# Side-chain replacements in an antibody Fv against a Mycoplasmopsis thioredoxin domain-containing protein

The target was a thioredoxin domain-containing protein from Mycoplasmopsis.

Target sequence: MKEVIWKEIEPIIYNEHNKDTIYFLEFISKWNQEWKVMNKIIQKVEEYFKNNNKVVFLQIDADESSLFNNLNSNFEVIRIPTHIIMVNKKIIFKGYDNYPKEIFIDVITNILN

Starting Fv, numbered sequentially along each chain: VH: QVQLQQSGPELVRPGASVKMSCKASGYDISIYFMHWVKQRPGQALEWIGMIMLLIDQTTLNQKFRGKATLNVDKSSNTAYMQLSSLTSEDSAVYYCARRSLGDSYWGQGTTLTVSS VL: DIQMTQSPASLSASVGETVTITCRASENINNQLTWYQQKQGKSPQLLVYNANNLAEGVPSRFSGSGSGTQFSLKINSLQPEDFGGYFCQHYGKKPWTFGGGTKLEVK

In silico complex, binder last:
């Protein structure tokens, strides 16, 4: 999963040219290792969609981005990790718990089809 | 172990409504899509729609808009389907199914008979 | 809606024979096709997903193939428990329609 700087990726995600791109955003922290369990699950989801250029997986540092506990953000990053699936500037999925890979696959497939 | 237990057979008159249930065990019903399927003898199966409470998503086949209403009750771990304005064409076996990639869990079916 | 044309509607075969069932989609569905088995009076059981992936616990004598609009289910060396109903369902563009089904009967 590609780690990105929020300030650099945010204009791309909200660009009209990318309205059909599905973004999987994983919010992590350098000070917390608990997200690494879910990272392996998300890698399997990323592998499932590897040949679909409409599905993009991004890892974001919640502290560096200033999104952790940010009351002005719709992502509500209040725990690490936070899983976000979004398309067309809209959050479709927001989750904090451990999920099996098929939940993410099912949600993304529903958006694609 | 994942199991889906559907409500028993229904015999109803035309014009009535019916609400059938699908109780899940072995998993949290709210985090998976629950599908509903209609089966009439001599006809292809029909996908009615699906619902996932976690993301507040309900999708119906256009053919069943105005006919079927889907709901999930997280506290009882039970999915519901209501059929309205019943006609003889609604007489069928109805299945609930948790369908995901590589896995499929189906209820035993609920037989609905609409008889004048 | 995407139409699924399944053939044959009925098929007679003996134990030990190899049979093939087909589904044709009216539009491209890539590999987004599922095969089910349904015994009379029972709920469907998953056989194949993504056109050619065998579901867990399904015997290796079953195989799926195809992509785009043309798909097949093959059953090698039929066993007594293989007789019953078979149908496909796509999960491309909604609604997710089914094939008309195939009744596989003992000769």
């Amino acid at each position: 999963m590609k780690e990105v700087i929020w300030k650099e990726i945010e204009p791309i995600i909200y660009n009209e040219h990318n309205k059909d791109t599905i973004y999987f955003l994983e919010f992590i922290s350098k000070w917390n290792q608990e997200w690494k369990v879910m990272n392996k699950i998300i890698q399997k989801v990323e592998e499932y969609f590897k040949n679909n250029n409409k599905v993009v997986f991004l890892q974001i540092d919640a502290d560096e981005s200033s999104l952790f506990n940010n009351l002005n953000s719709n992502f509500e990053v209040i725990r690490i990790p936070t899983h976000i699936i979004m398309v067309n500037k809209k959050i479709i999925f927001k989750g904090y718990d451990n999920y099996p890979k098929e939940i993410f696959i099912d949600v993304i497939t529903n958006i694609l089809n | 172990q994942v199991q889906l237990q559907q409500s028993g057979p229904e015999l109803v008159r035309p014009g009535a409504s019916v609400k059938m249930s699908c109780k899940a065990s072995g998993y949290d019903i709210s985090i998976y899509f629950m599908h509903w399927v209609k089966q009439r003898p001599g006809q292809a199966l029909e996908w009615i729609g699906m619902i996932m409470l976690l993301i507040d998503q309900t999708t119906l086949n256009q053919k069943f808009r105005g006919k079927a209403t889907l709901n999930v009750d997280k506290s009882s771990n039970t999915a519901y389907m209501q059929l309205s304005s019943l006609t003889s064409e609604d007489s069928a076996v109805y299945y609930c199914a948790r369908r995901s990639l590589g896995d499929s869990y189906w209820g035993q079916g609920t037989t609905l008979t609409v008889s004048s | 809606d995407i139409q699924m044309t399944q053939s044959p509607a009925s098929l007679s075969a003996s134990v030990g024979e190899t049979v093939t069932i087909t589904c044709r989609a009216s539009e491209n569905i890539n590999n987004q096709l599922t095969w089910y088995q349904q015994k009379q009076g029972k709920s469907p059981q998953l056989l194949v997903y993504n056109a050619n992936n065998l579901a867990e616990g399904v015997p290796s004598r079953f195989s799926g193939s195809g992509s785009g609009t043309q798909f097949s289910l093959k059953i090698n060396s039929l066993q007594p428990e293989d007789f019953g109903g078979y149908f496909c369902q796509h999960y491309g563009k909604k609604p997710w329609t089914f094939g008309g089904g195939t009744k596989l009967e003992v000769k």

All structures and outcomes described here were computed predictions, and none came from a binding measurement.

## 1. VH S100K and VL Q32Y

The first round combined VH S100K with VL Q32Y and scored far below the starting design, which remained the parent. VH Ser100, in CDR-H3, had lightly touched target Glu102 and Asp106, while VL Gln32 had grazed target Thr109 and Asn113. The variant could not be placed confidently on the target. Lysine might seem suited to acidic neighbours, but either larger side chain may have lacked room.

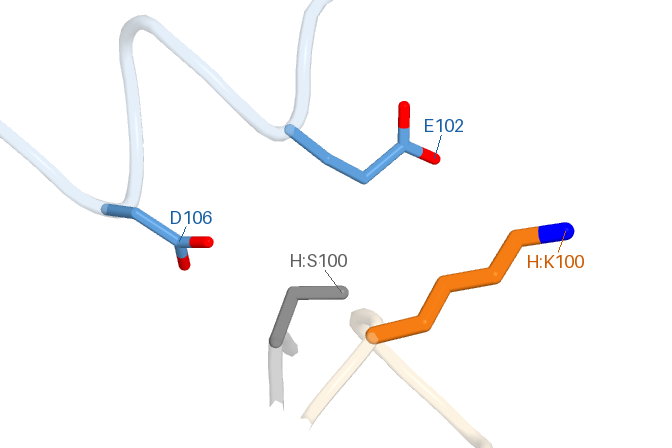
VH S100K is shown with the old side chain in gray, the new one in orange, and target Glu102 and Asp106 in blue. Here and below, any dashes link polar atoms that lie close in one sampled model; the text goes by what most predictions agree on, which may be fewer bonds.

## 2. VH Q57S

VH Q57S scored above the parent and was carried forward. Both glutamine and serine at this CDR-H2 position made only marginal contact with target Asn110, so the contacts did not explain the gain. A shorter, less flexible polar side chain may have been easier to accommodate at the edge of the interface.

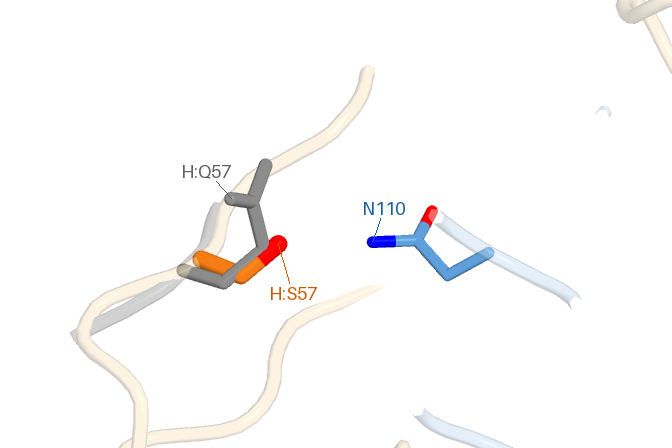
VH Q57S is shown beside target Asn110.

## 3. VH L54F, VH D56G and VL Y91T

Together, VH L54F, VH D56G and VL Y91T scored far below the parent and were set aside. VH Leu54 had rested against Phe93 on a target strand, VH Asp56 had lacked a steady partner, and VL Tyr91 had formed a backbone hydrogen bond with target Asn113. No reliable arrangement emerged for the variant, and the loss could not be assigned to any one replacement.

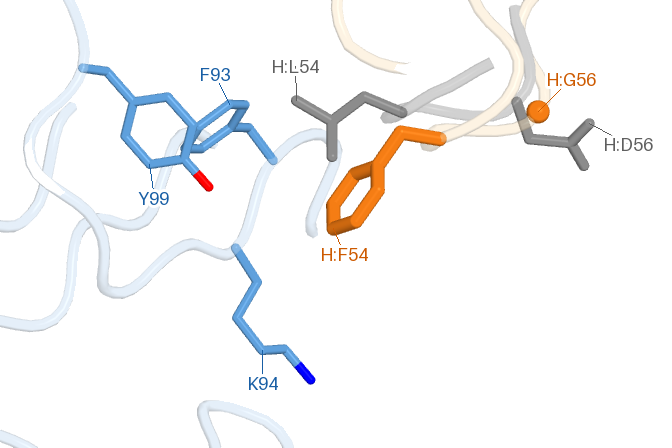
VH L54F and D56G are laid onto the parent's pose near target Phe93, Lys94 and Tyr99.

## 4. VH M52Q and VL N53K

The pairing of VH M52Q with VL N53K scored below the parent and was not kept. VH Met52 had packed against Val107 on a target helix, whereas glutamine scarcely reached it. VL position 53 made no consistent contact with either side chain. The likelier cause was therefore the polar amide facing a hydrophobic valine, although neither replacement was tested alone.

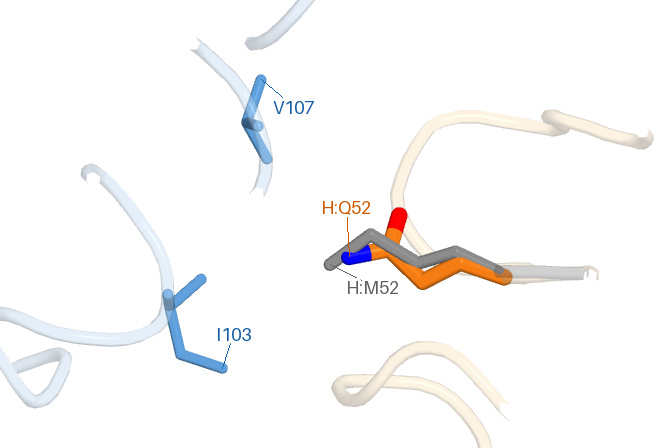
VH M52Q is shown with target Ile103 and Val107.

## 5. VH R99K, VH S104A and VL Y91T

A variant carrying VH R99K, VH S104A and VL Y91T scored above the parent and took its place. VH Lys99 brushed target Asp106 as arginine had, and VH position 104 still had no steady partner. VL Thr91 preserved the backbone hydrogen bond to target Asn113, which evidently did not require an aromatic ring. Elsewhere, VH Ser100 lost its packing against target Glu102. These contacts offered no clear reason for the improvement.

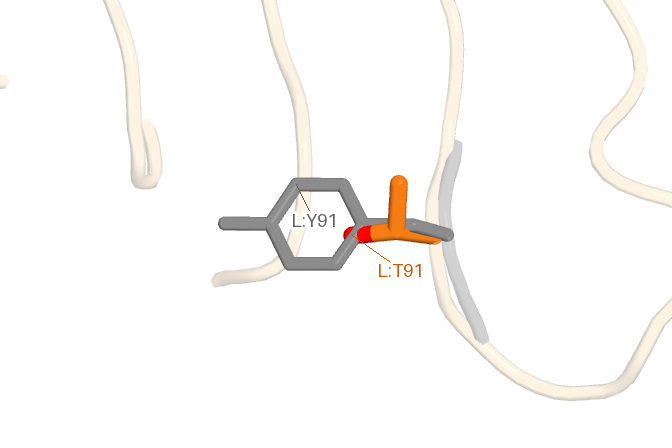
VL Y91T is shown with no target residue near enough to be drawn.

## 6. VH L101M and VH D103S

With VH L101M and VH D103S, the design scored above the parent, and both replacements were retained. VH Met101 kept leucine's packing against target Tyr48 and Ile105 and added a backbone hydrogen bond to target Asp106. Its neighbour, VH Ser100, regained its packing against target Glu102 and also hydrogen-bonded to target Asp106.

VH position 103 had no steady contact before or after, although its aspartate had lain near target Glu102 in the starting design. Flexible methionine, the removal of a negative charge, or both may have let CDR-H3 settle against the acidic helix.

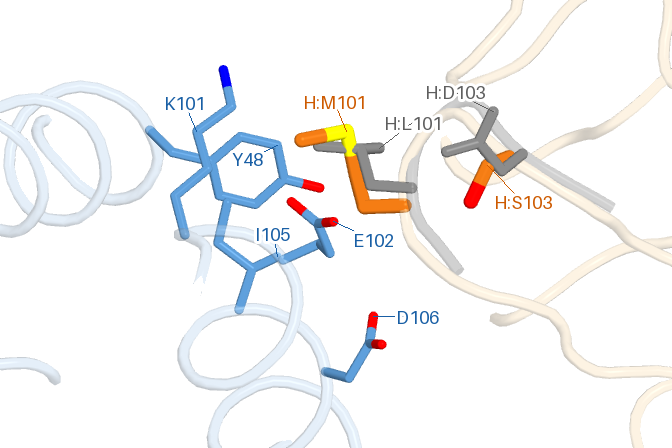
VH L101M and D103S are shown with target Tyr48, Lys101, Glu102, Ile105 and Asp106.

## 7. VH F33Y, VL T91Q and VL K94H

This round introduced VH F33Y, VL T91Q and VL K94H and scored far below the parent, which stayed in place. VH Tyr33 kept phenylalanine's packing against target Asp106 and Asn110 and gained a hydrogen bond to the latter. However, VL Gln91 lost the backbone bond to target Asn113. VL Lys94 had hydrogen-bonded to the side chain and backbone of target Asn110 and packed against target Asn113, whereas the shorter histidine only grazed them.

The bonds from VH Met101 to target Asp106 and from VL Asn50 to target Tyr48 also disappeared. The combined losses apparently outweighed anything the new hydroxyl offered.

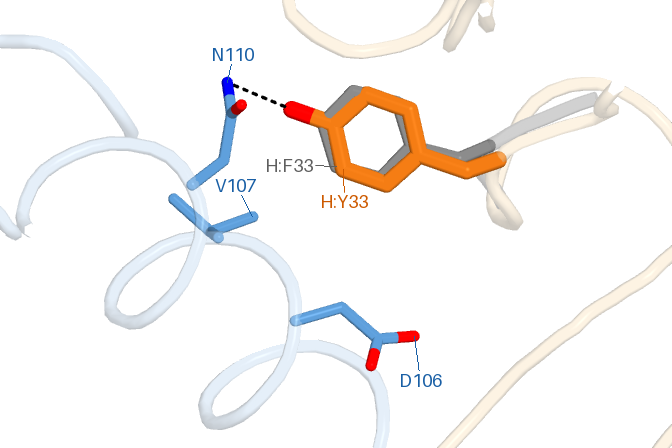
VH F33Y is shown with target Asp106, Val107 and Asn110.

## 8. VL T91L

VL T91L scored about level with the parent, so threonine stayed. Leucine maintained the backbone hydrogen bond to target Asn113, as tyrosine and threonine had. A main-chain interaction plausibly explained this tolerance, though the bond had not survived in the combination containing glutamine.

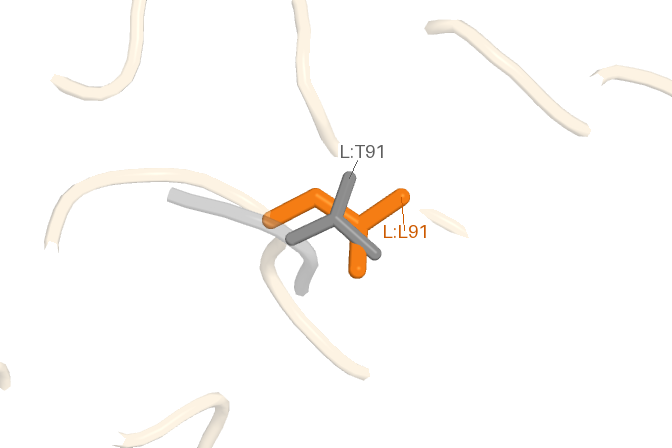
VL T91L is shown without target residues, none being close enough to draw.

## 9. VH L54F and VH D56G

VH L54F and VH D56G together scored on a par with the parent and were not adopted. Phenylalanine lay against target Phe93 as leucine had, and glycine, like aspartate, found no steady partner. New contacts from VH Ile31 to target Ile103 and from VL Gln32 to target Asn113 brought no net benefit. Because VL Thr91 was present, this variant contained every replacement from round 3, suggesting that the intervening CDR-H3 changes had made the combination tolerable.

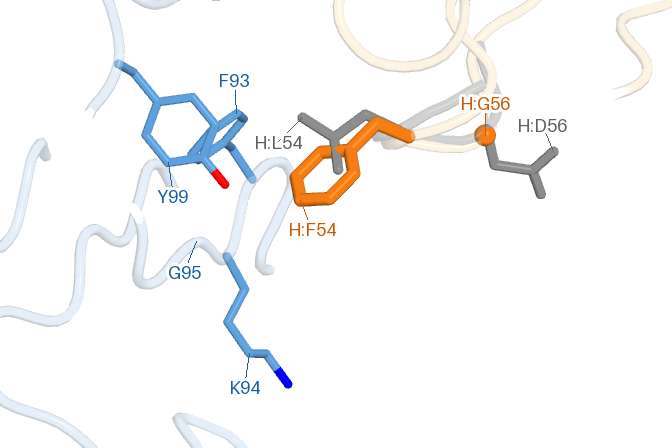
VH L54F and D56G are shown with target Phe93, Lys94, Gly95 and Tyr99.

## 10. VH Y32F

The single replacement VH Y32F scored below the parent and was dropped. Either ring packed against target Ile103, and VH Ile31 gained contact with that residue, but the backbone bond from VH Met101 to target Asp106 was lost. The tyrosine hydroxyl in CDR-H1 may thus have helped position CDR-H3 indirectly.

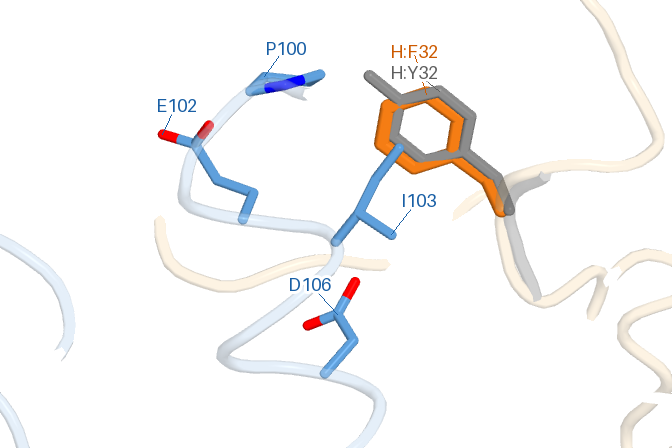
VH Y32F is shown with target Pro100, Glu102, Ile103 and Asp106.

## 11. VH M101L and VL K94L

Combining VH M101L with VL K94L gave a design that scored far below the parent, and neither was kept. In the parent, VH Met101 had engaged target Tyr48, Ile105 and Asp106, and VL Lys94 had engaged target Asn110 and Asn113. The variant yielded no dependable model of the complex. Since earlier parents had accommodated VH Leu101, suspicion fell mainly on VL Leu94, whose side chain could not reproduce lysine's hydrogen bonds.

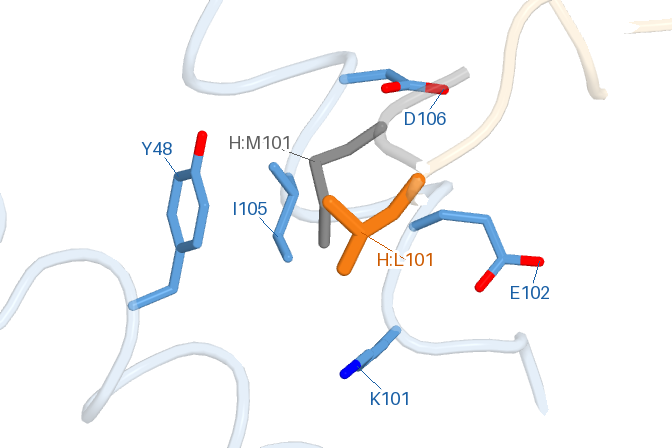
VH M101L is overlaid on the parent's pose with target Tyr48, Lys101, Glu102, Ile105 and Asp106.

## 12. VH S100L

On its own, VH S100L scored far below the parent, and serine was retained. Leucine packed against target Glu102 and Asp106 but could not supply serine's hydrogen bond to the aspartate. The adjacent backbone bond from VH Met101 vanished too. A bulky hydrocarbon probably fitted poorly against carboxylates that a small hydroxyl had complemented.

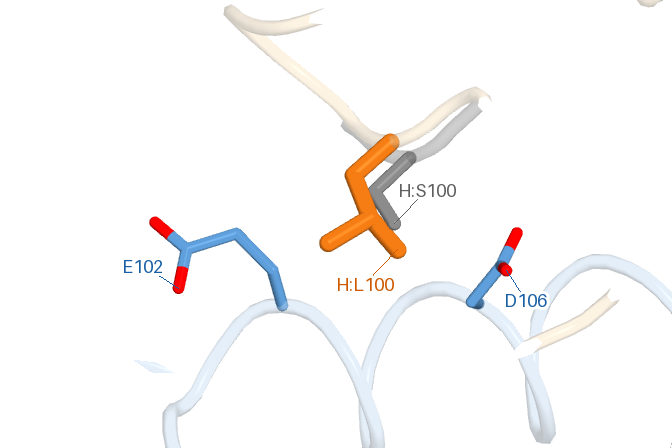
VH S100L is shown beside target Glu102 and Asp106.

## 13. VH I55L and VH S100L

When VH I55L accompanied VH S100L, the design again scored far below the parent and was discarded. VH Ile55 had covered a hydrophobic patch of target Ile92, Phe93 and Val107, while VH Ser100 had bonded to target Asp106. The variant's placement was too uncertain to define new contacts. VH S100L alone had sufficed for a large loss, leaving the effect of altered branching at VH position 55 unresolved.

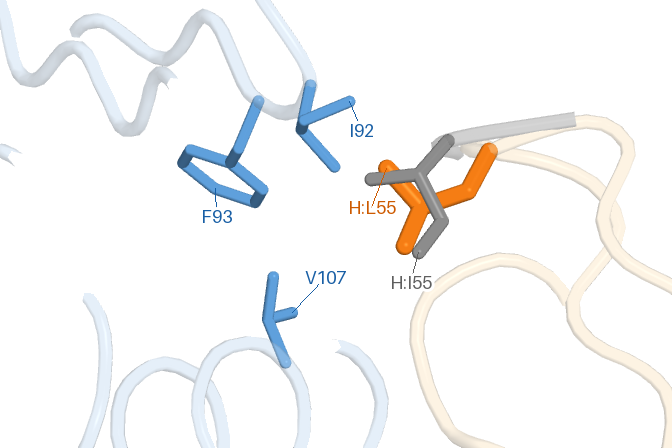
VH I55L is shown with target Ile92, Phe93 and Val107.

## 14. VL N50Y

VL N50Y scored below the parent and was not carried forward. Tyrosine at this CDR-L2 position hydrogen-bonded to target Tyr48, as asparagine had, and also packed against it. Yet VH Met101, which had shared that target residue, lost its backbone bond to target Asp106. The larger ring may have gained local contact at the expense of the CDR-H3 fit.

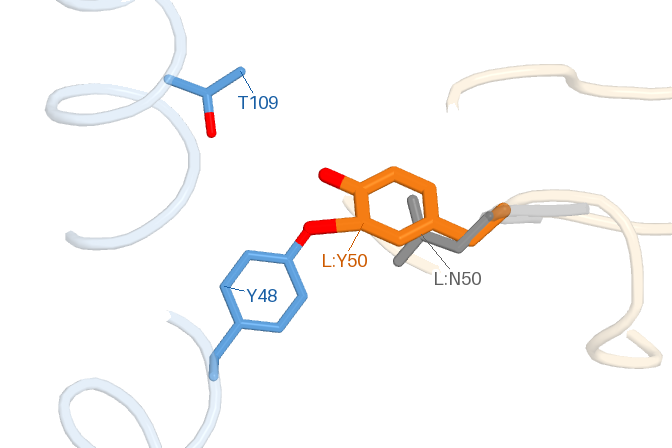
VL N50Y is shown with target Tyr48 and Thr109.

## 15. VH M50L, VL N50A and VL K94R

The set of VH M50L, VL N50A and VL K94R scored far below the parent, leaving it unchanged. Methionine's packing against target Asn110 dwindled to a glancing contact with VH Leu50, and VL Ala50 lost the hydrogen bond to target Tyr48. VL Arg94 made none of lysine's bonds to target Asn110 and only skimmed target Asn113. Positive charge alone seemed insufficient there, although the individual effects could not be separated.

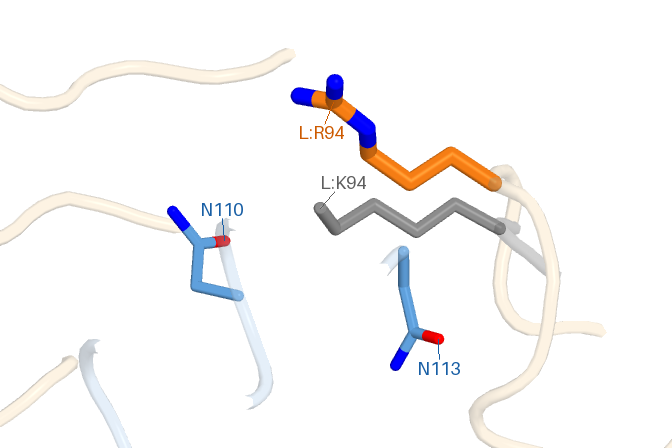
VL K94R is shown with target Asn110 and Asn113.

## 16. VH L54A, VH S100G and VL G92R

A design bearing VH L54A, VH S100G and VL G92R scored far below the parent and was rejected. No convincing complex was predicted. Alanine shortened the side chain that had met target Phe93, glycine removed the hydroxyl beside target Asp106, and arginine added bulk where VL Gly92 had just reached target Asn113. Any of these could have contributed.

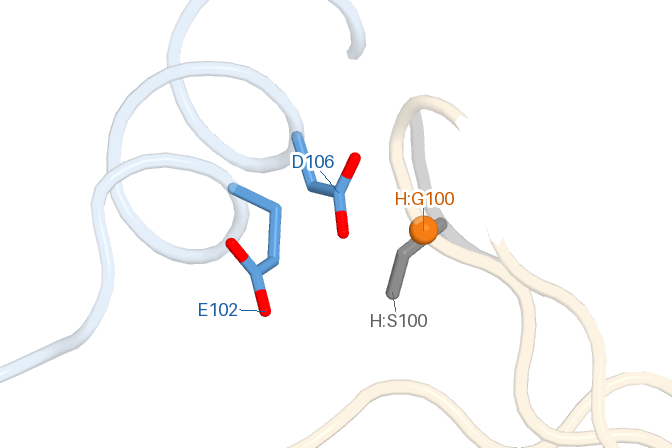
VH S100G is superimposed on the parent's pose beside target Glu102 and Asp106.

## The resulting design and the target's preferences

The best design arose in round 6 and carried VH Q57S, R99K, L101M, D103S and S104A with VL Y91T. It scored far above the starting design, and its interface was predicted with moderate confidence.

Final sequence: VH: QVQLQQSGPELVRPGASVKMSCKASGYDISIYFMHWVKQRPGQALEWIGMIMLLIDSTTLNQKFRGKATLNVDKSSNTAYMQLSSLTSEDSAVYYCARKSMGSAYWGQGTTLTVSS VL: DIQMTQSPASLSASVGETVTITCRASENINNQLTWYQQKQGKSPQLLVYNANNLAEGVPSRFSGSGSGTQFSLKINSLQPEDFGGYFCQHTGKKPWTFGGGTKLEVK

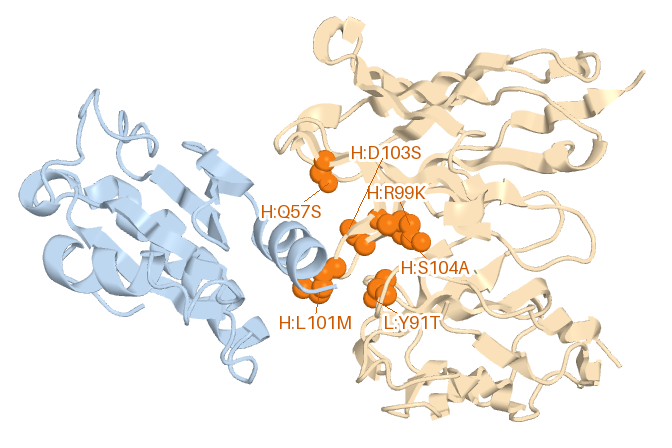
The whole final complex is shown with the target in pale blue, the binder in pale orange, and side chains differing from the start as orange spheres.

The predictions favored a binder that hydrogen-bonded to Asp106 and Asn110 on the target helix. At VH position 100 they preferred small, polar serine, with leucine clearly harmful and lysine and glycine seen only in low-scoring combinations. Beside it, flexible, hydrophobic VH Met101 supplied a backbone bond whose loss repeatedly accompanied lower scores. Lysine was favored at VL position 94, although its alternatives were never tested singly, and compact VL Asn50 was preferred to tyrosine opposite target Tyr48.

Around these bonds, the modelled packing came from aromatic VH Tyr32 and Phe33 and from hydrophobic VH Met50, Met52, Leu54 and Ile55. Serine was favored over glutamine at VH position 57, while VL position 91 tolerated leucine and VH position 54 could accept phenylalanine in a suitable background. The predictions argued against removing the VH Tyr32 hydroxyl, less certainly against a polar residue facing target Val107, and against added bulk that gained a local contact while costing CDR-H3 its hydrogen bonds to target Asp106.